Researcher: The target is bacterial thioredoxin: MAESANVITLTDDNFEDEVIGADQPVLVDFWATWCGPCRQIAPIVEELADEYEGQAKIGKVDVDENPQTAQEYGVRSIPTLLFFKDGEAKEQVVGAAGKQPLKENLEALLGQPA

The starting minibinder is: SVEEFLRYVEEVERYLEEVRGKEPDSYYLMRAAYRLIDELENRRYSRETRERAKRLLRELIREIRKEDPGAAARLAAELEELER

Modeller: Every structure here is computed rather than measured, so each effect on binding is a prediction.

Researcher: The first mutant swaps A to L at position 71 and R to K at 74, in the binder's fourth helix. A71 grazes target S77, and R74 grazes target G95. Would this strengthen the grip?

Modeller: No, the predicted grip is far weaker, and the binder has no reliable placement. Leucine may crowd a space suited to alanine, but either swap could be responsible.

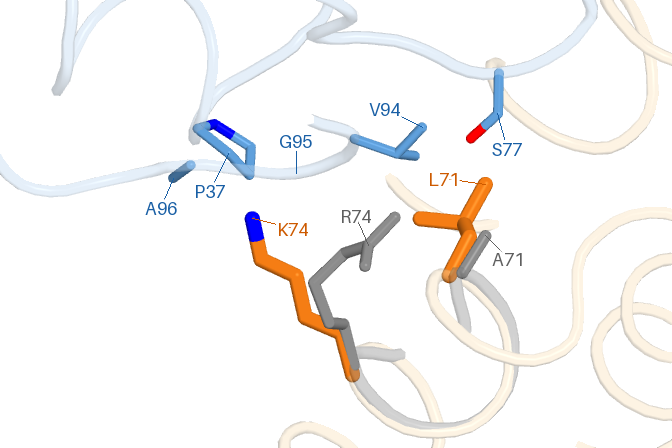
A to L at 71 and R to K at 74 are overlaid on the baseline pose near target S77 and G95, with old side chains gray, new ones orange and target residues blue. These views use one predicted model apiece and draw its polar contacts as dashes; the discussion ignores those that don't recur across predictions.

Researcher: Back on the start, take M to L at position 30, in helix 2, and D to H at loop position 68. M30 rests against target W34 and S77, and D68 hydrogen-bonds to that serine. Does this strengthen or weaken the complex?

Modeller: It weakens the modelled complex greatly, leaving the pose uncertain. Branched leucine may fit less well than flexible methionine, and histidine may disrupt the hydrogen bond.

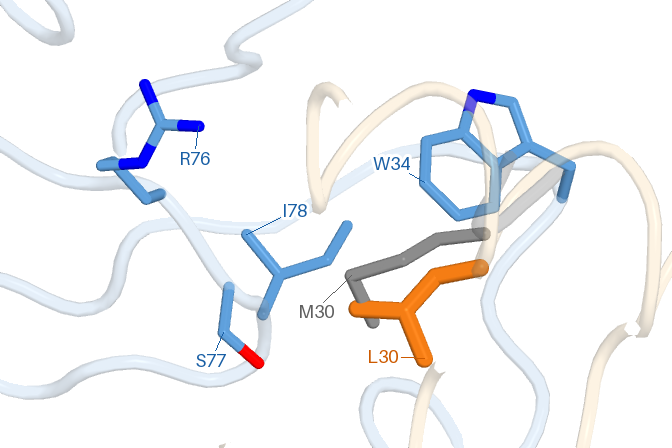
M to L at 30 is shown with target W34, R76, S77 and I78.

Researcher: Binder R31 also lies against target W34, and forms a salt bridge with target D64. Does M to K at position 30, with R to H at 31, cost us anything?

Modeller: Yes, much of the predicted binding is lost, and no clear pose emerges. Lysine probably puts a charge where nonpolar packing is needed, while short, mostly neutral histidine is a poor partner for aspartate.

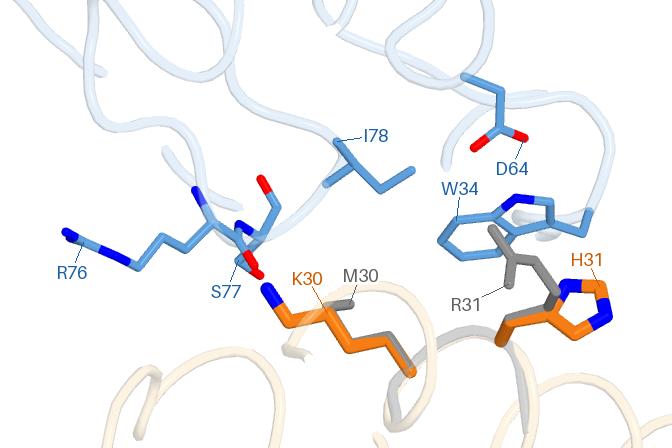
M to K at 30 and R to H at 31 are overlaid on the baseline pose near target W34, D64 and S77.

Researcher: At those same contacts, would M to Q at position 30 and R to E at 31 tighten the grip?

Modeller: No, it is predicted to loosen sharply, with no dependable pose. Glutamine is about methionine's length but polar, and glutamate would likely repel target D64.

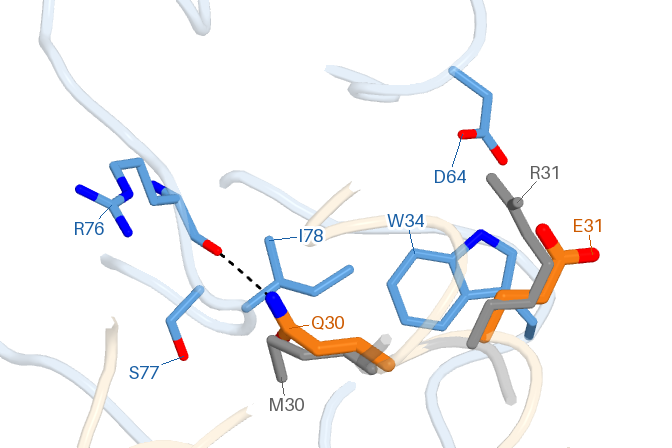
M to Q at 30 and R to E at 31 appear with target W34, D64 and S77.

Researcher: Next is V to L at position 12, in helix 1, with R to E at 74. V12 has no consistent target contact, and R74 only brushes target G95. Is the complex stronger or weaker?

Modeller: Weaker, by prediction, and its arrangement is unresolved. Such sparse contacts don't explain the loss.

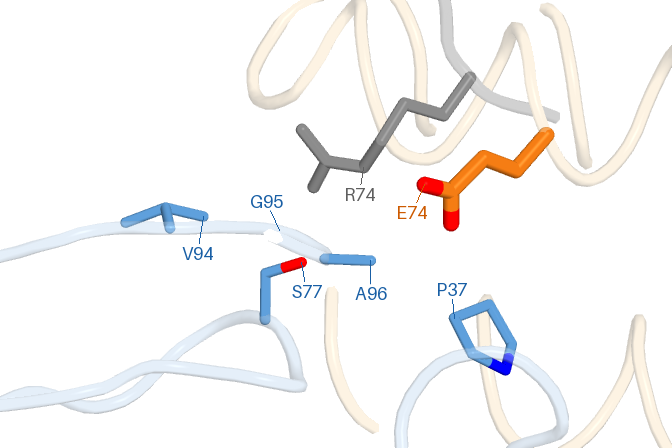
R to E at 74 is shown near target P37, V94 and G95.

Researcher: Consider R to K at position 31 and E to D at 67, in helix 3. R31 meets target W34 and D64, while E67 just reaches target R76. Is there a cost?

Modeller: Yes, computed binding falls, and the pose is uncertain. Both charges are preserved, which suggests that reach or shape matters at one position or both.

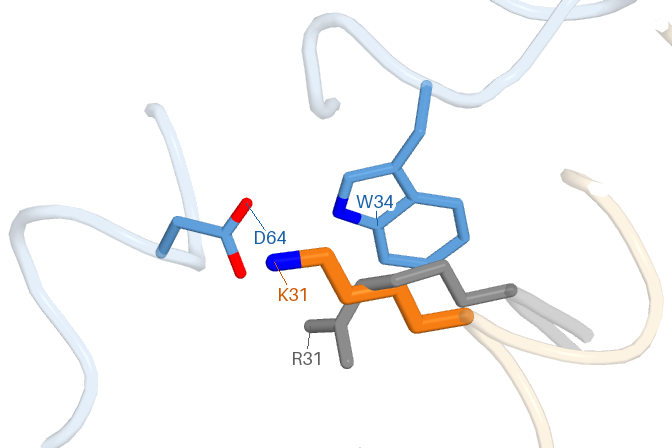
R to K at 31 is shown with target W34 and D64.

Researcher: Would E to I at position 67 and D to R at 68 improve the hold? They replace the light touch on target R76 and the hydrogen bond to target S77.

Modeller: No, the expected hold is much weaker, with no trustworthy placement. Removing two acids and adding a positive charge near the target's arginine is probably unfavorable.

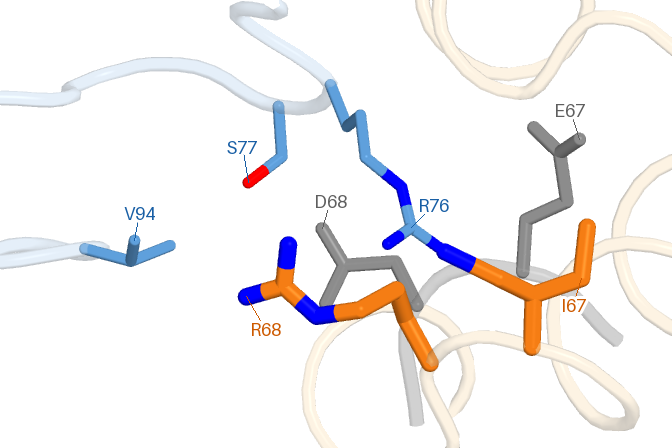
E to I at 67 and D to R at 68 appear with target R76, S77 and V94.

Researcher: Now S to N at position 26, in helix 2, and R to Y at 74. S26 hydrogen-bonds to the backbone of target R76, and R74 skims target G95. Does the pair strengthen or weaken the complex?

Modeller: It strengthens the predicted complex, and this mutant becomes the baseline. N26 keeps the backbone bond, and Y74 settles against target P37. Binder Y27 also gains contact with target W34 and a hydrogen bond to D64, giving up target R76 and its bond to the V75 backbone. Aromatic rings pack well on proline, which may explain the gain, though neither swap is tested alone.

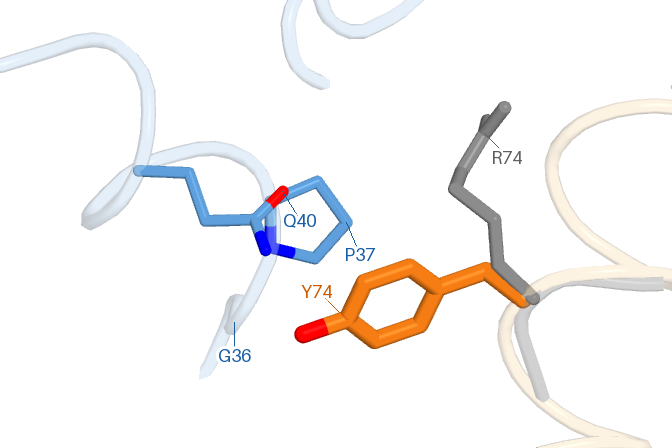
R to Y at 74 is shown near target G36, P37 and Q40, with the old binder laid onto the new pose.

Researcher: In this baseline, the binder's loop residue E23 forms a salt bridge with target R76, while its E78, in helix 4, makes no lasting contact. Does E to I at position 23, with E to K at 78, cost us binding?

Modeller: Yes, predicted binding drops. I23 hardly reaches the arginine, and K78 still has no steady partner on the target. The missing salt bridge is the likelier cause.

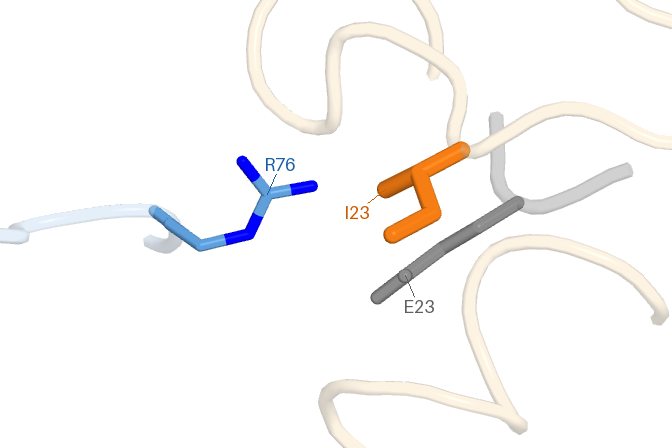
E to I at 23 is shown with target R76.

Researcher: Here binder R31 leans on target W34, and binder Y74 on target P37. Would R to F at position 31 and Y to W at 74 strengthen the grip?

Modeller: No, the modelled grip weakens. Each new ring keeps the same partner, so the contacts leave the decline unexplained.

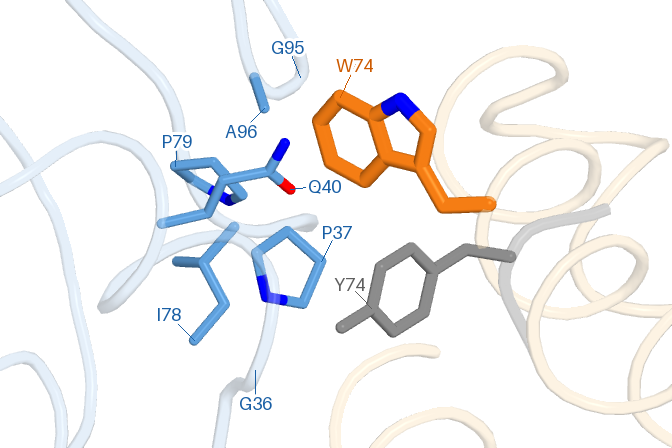
Y to W at 74 appears with target residues including G36, P37 and Q40.

Researcher: Take Y to L at position 27 and Y to A at 34, both in helix 2. Y27 touches target W34, V63 and I78 and hydrogen-bonds to D64. The binder's Y34 lies against target W34 and P37. Does the complex get stronger or weaker?

Modeller: Far stronger in the prediction, so both swaps join the baseline. L27 nestles against target R76, S77 and I78, and A34 still touches target W34. Smaller side chains may let the helix seat more comfortably, but the credit can't be divided between them.

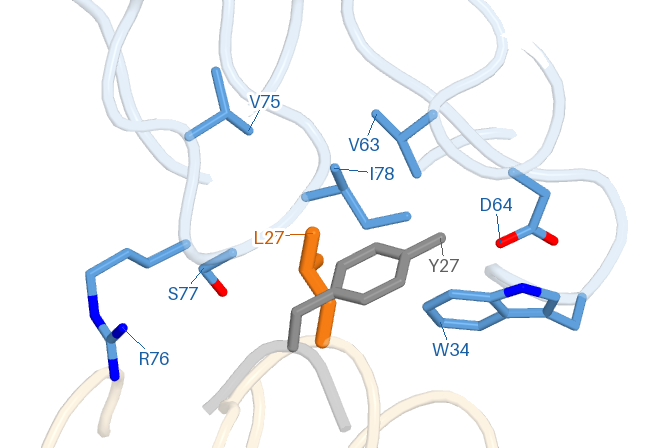
Y to L at 27 is shown among target W34, V63, D64, R76, S77 and I78.

Researcher: Do we lose anything with E to P at position 23 and L to E at 27? E23 lies along target R76 and pairs with its charge, while L27 covers target R76 through I78.

Modeller: Yes, a great deal of predicted binding, and the pose becomes unreliable. Proline cannot form the salt bridge, and burying glutamate in leucine's place is probably costly.

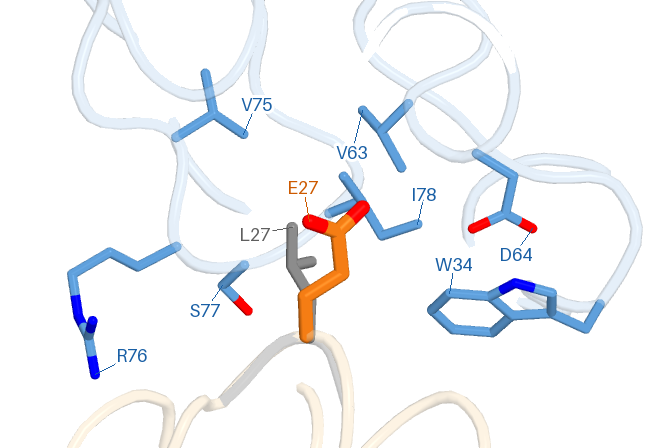
L to E at 27 is overlaid on the baseline pose near target R76, S77 and I78.

Researcher: In the baseline, D68 touches and hydrogen-bonds to target S77, and Y74 covers target G36 and P37. Would D to N at position 68 and Y to W at 74 firm up the grip?

Modeller: No, the computed grip is far weaker. Yet those contacts persist, binder N26 gains a hydrogen bond to target S77, and binder L27 gains a backbone-to-backbone bond with target R76. The contacts don't account for this. The lost charge may matter, and tryptophan at 74 now features in two poorer mutants, though never alone.

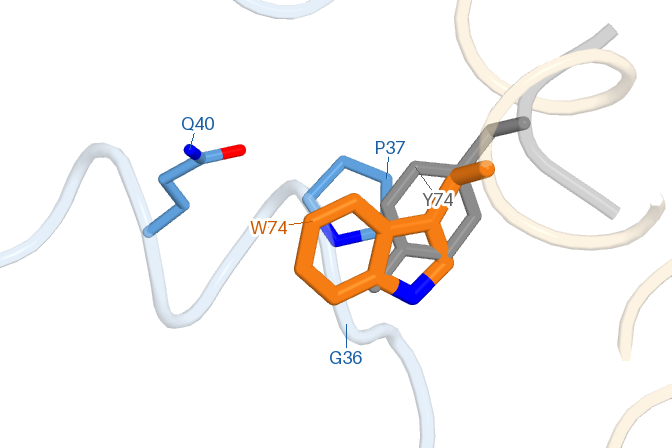
Y to W at 74 is shown with target G36, P37 and Q40.

Researcher: What about L to T at position 27 and D to Y at 68, replacing the leucine on target R76 through I78 and the aspartate bonded to S77? Does that strengthen or weaken the complex?

Modeller: It is predicted to weaken it severely. T27 touches target W34 and I78 and hydrogen-bonds to the backbone of R76 and S77. Y68 meets target S77 and V94 without the old hydrogen bond. Binder N26 rearranges its bonds, and binder M30 loses target S77 and I78. The new polar contacts apparently don't repay what is lost.

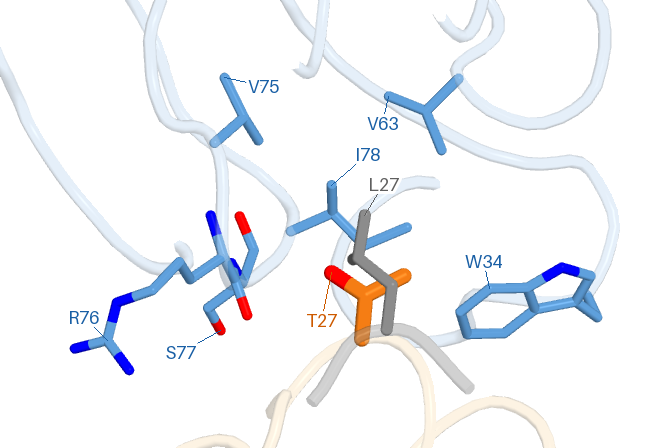
L to T at 27 appears with target W34, R76, S77 and I78.

Researcher: Is there a price for L to S at position 27 and Y to A at 74? These shorten the side chains against target R76 through I78 and against target G36 and P37.

Modeller: Yes, expected binding falls steeply, with no well-defined pose. Serine and alanine probably leave too little nonpolar surface to cover those patches.

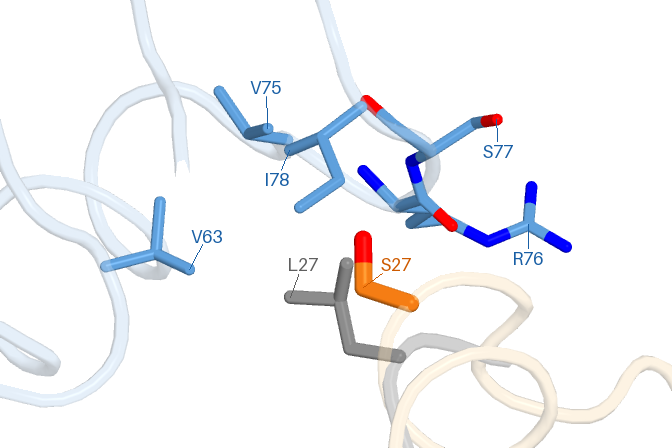
L to S at 27 is shown near target V63, V75, R76, S77 and I78.

Researcher: Would E to D at position 23 and A to L at 34 strengthen the hold? E23 has the salt bridge to target R76, and A34 sits against target W34.

Modeller: No, the predicted hold is far weaker and the placement unclear. Aspartate may be too short for the bridge, or leucine too bulky beside the tryptophan, although the earlier tyrosine at 34 does allow a pose.

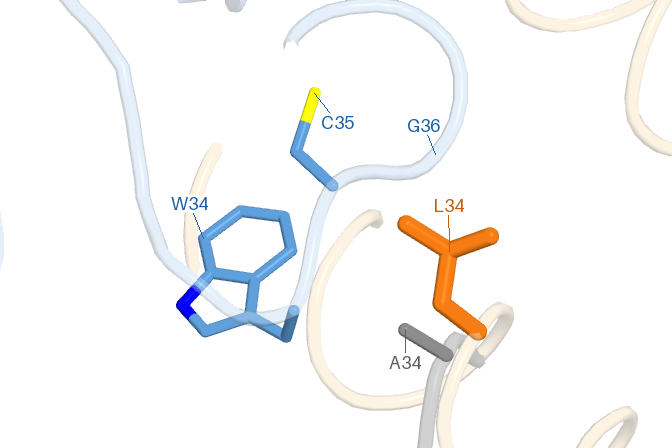
A to L at binder position 34 is shown with target W34, C35 and G36.

Researcher: Which design comes out best?

Modeller: The baseline carrying S to N at 26, Y to L at 27, Y to A at 34 and R to Y at 74. It is predicted to bind far better than the start, with a confidently modelled interface.

Its sequence is: SVEEFLRYVEEVERYLEEVRGKEPDNLYLMRAAARLIDELENRRYSRETRERAKRLLRELIREIRKEDPGAAAYLAAELEELER

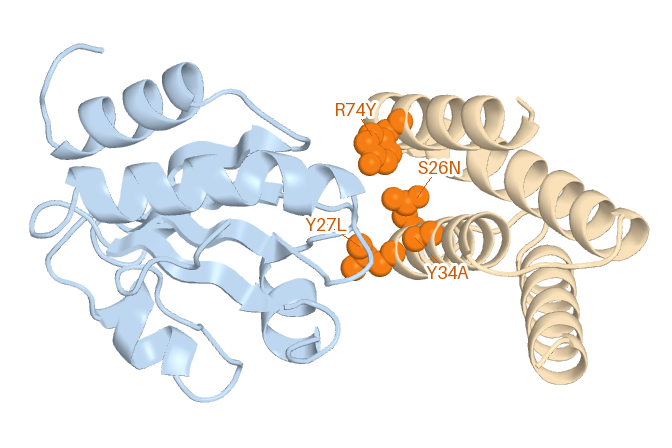
The final complex has the target in pale blue and the binder in pale orange, with side chains that differ from the start as orange spheres.

Researcher: What does this target want from a binder?

Modeller: The predictions favor a nonpolar center on helix 2, with L27 and M30 against the target's R76 to I78 loop, and M30 and a small A34 against target W34. In helix 4, they favor tyrosine at 74 over target G36 and P37.

Around that center they favor matched polar partners. Binder R31 pairs with target D64, binder E23 and E67 pair with target R76, and binder D68 hydrogen-bonds to target S77. Binder N26 and the backbone of P24 add hydrogen bonds to target R76.

Because the swaps come in pairs, warnings about single positions are inferences. Still, the predictions argue against polar or charged residues at 27 and 30, extra bulk at 34, tryptophan at 74, and replacing the charged residues at 23, 31, 67 and 68, even with close chemical relatives.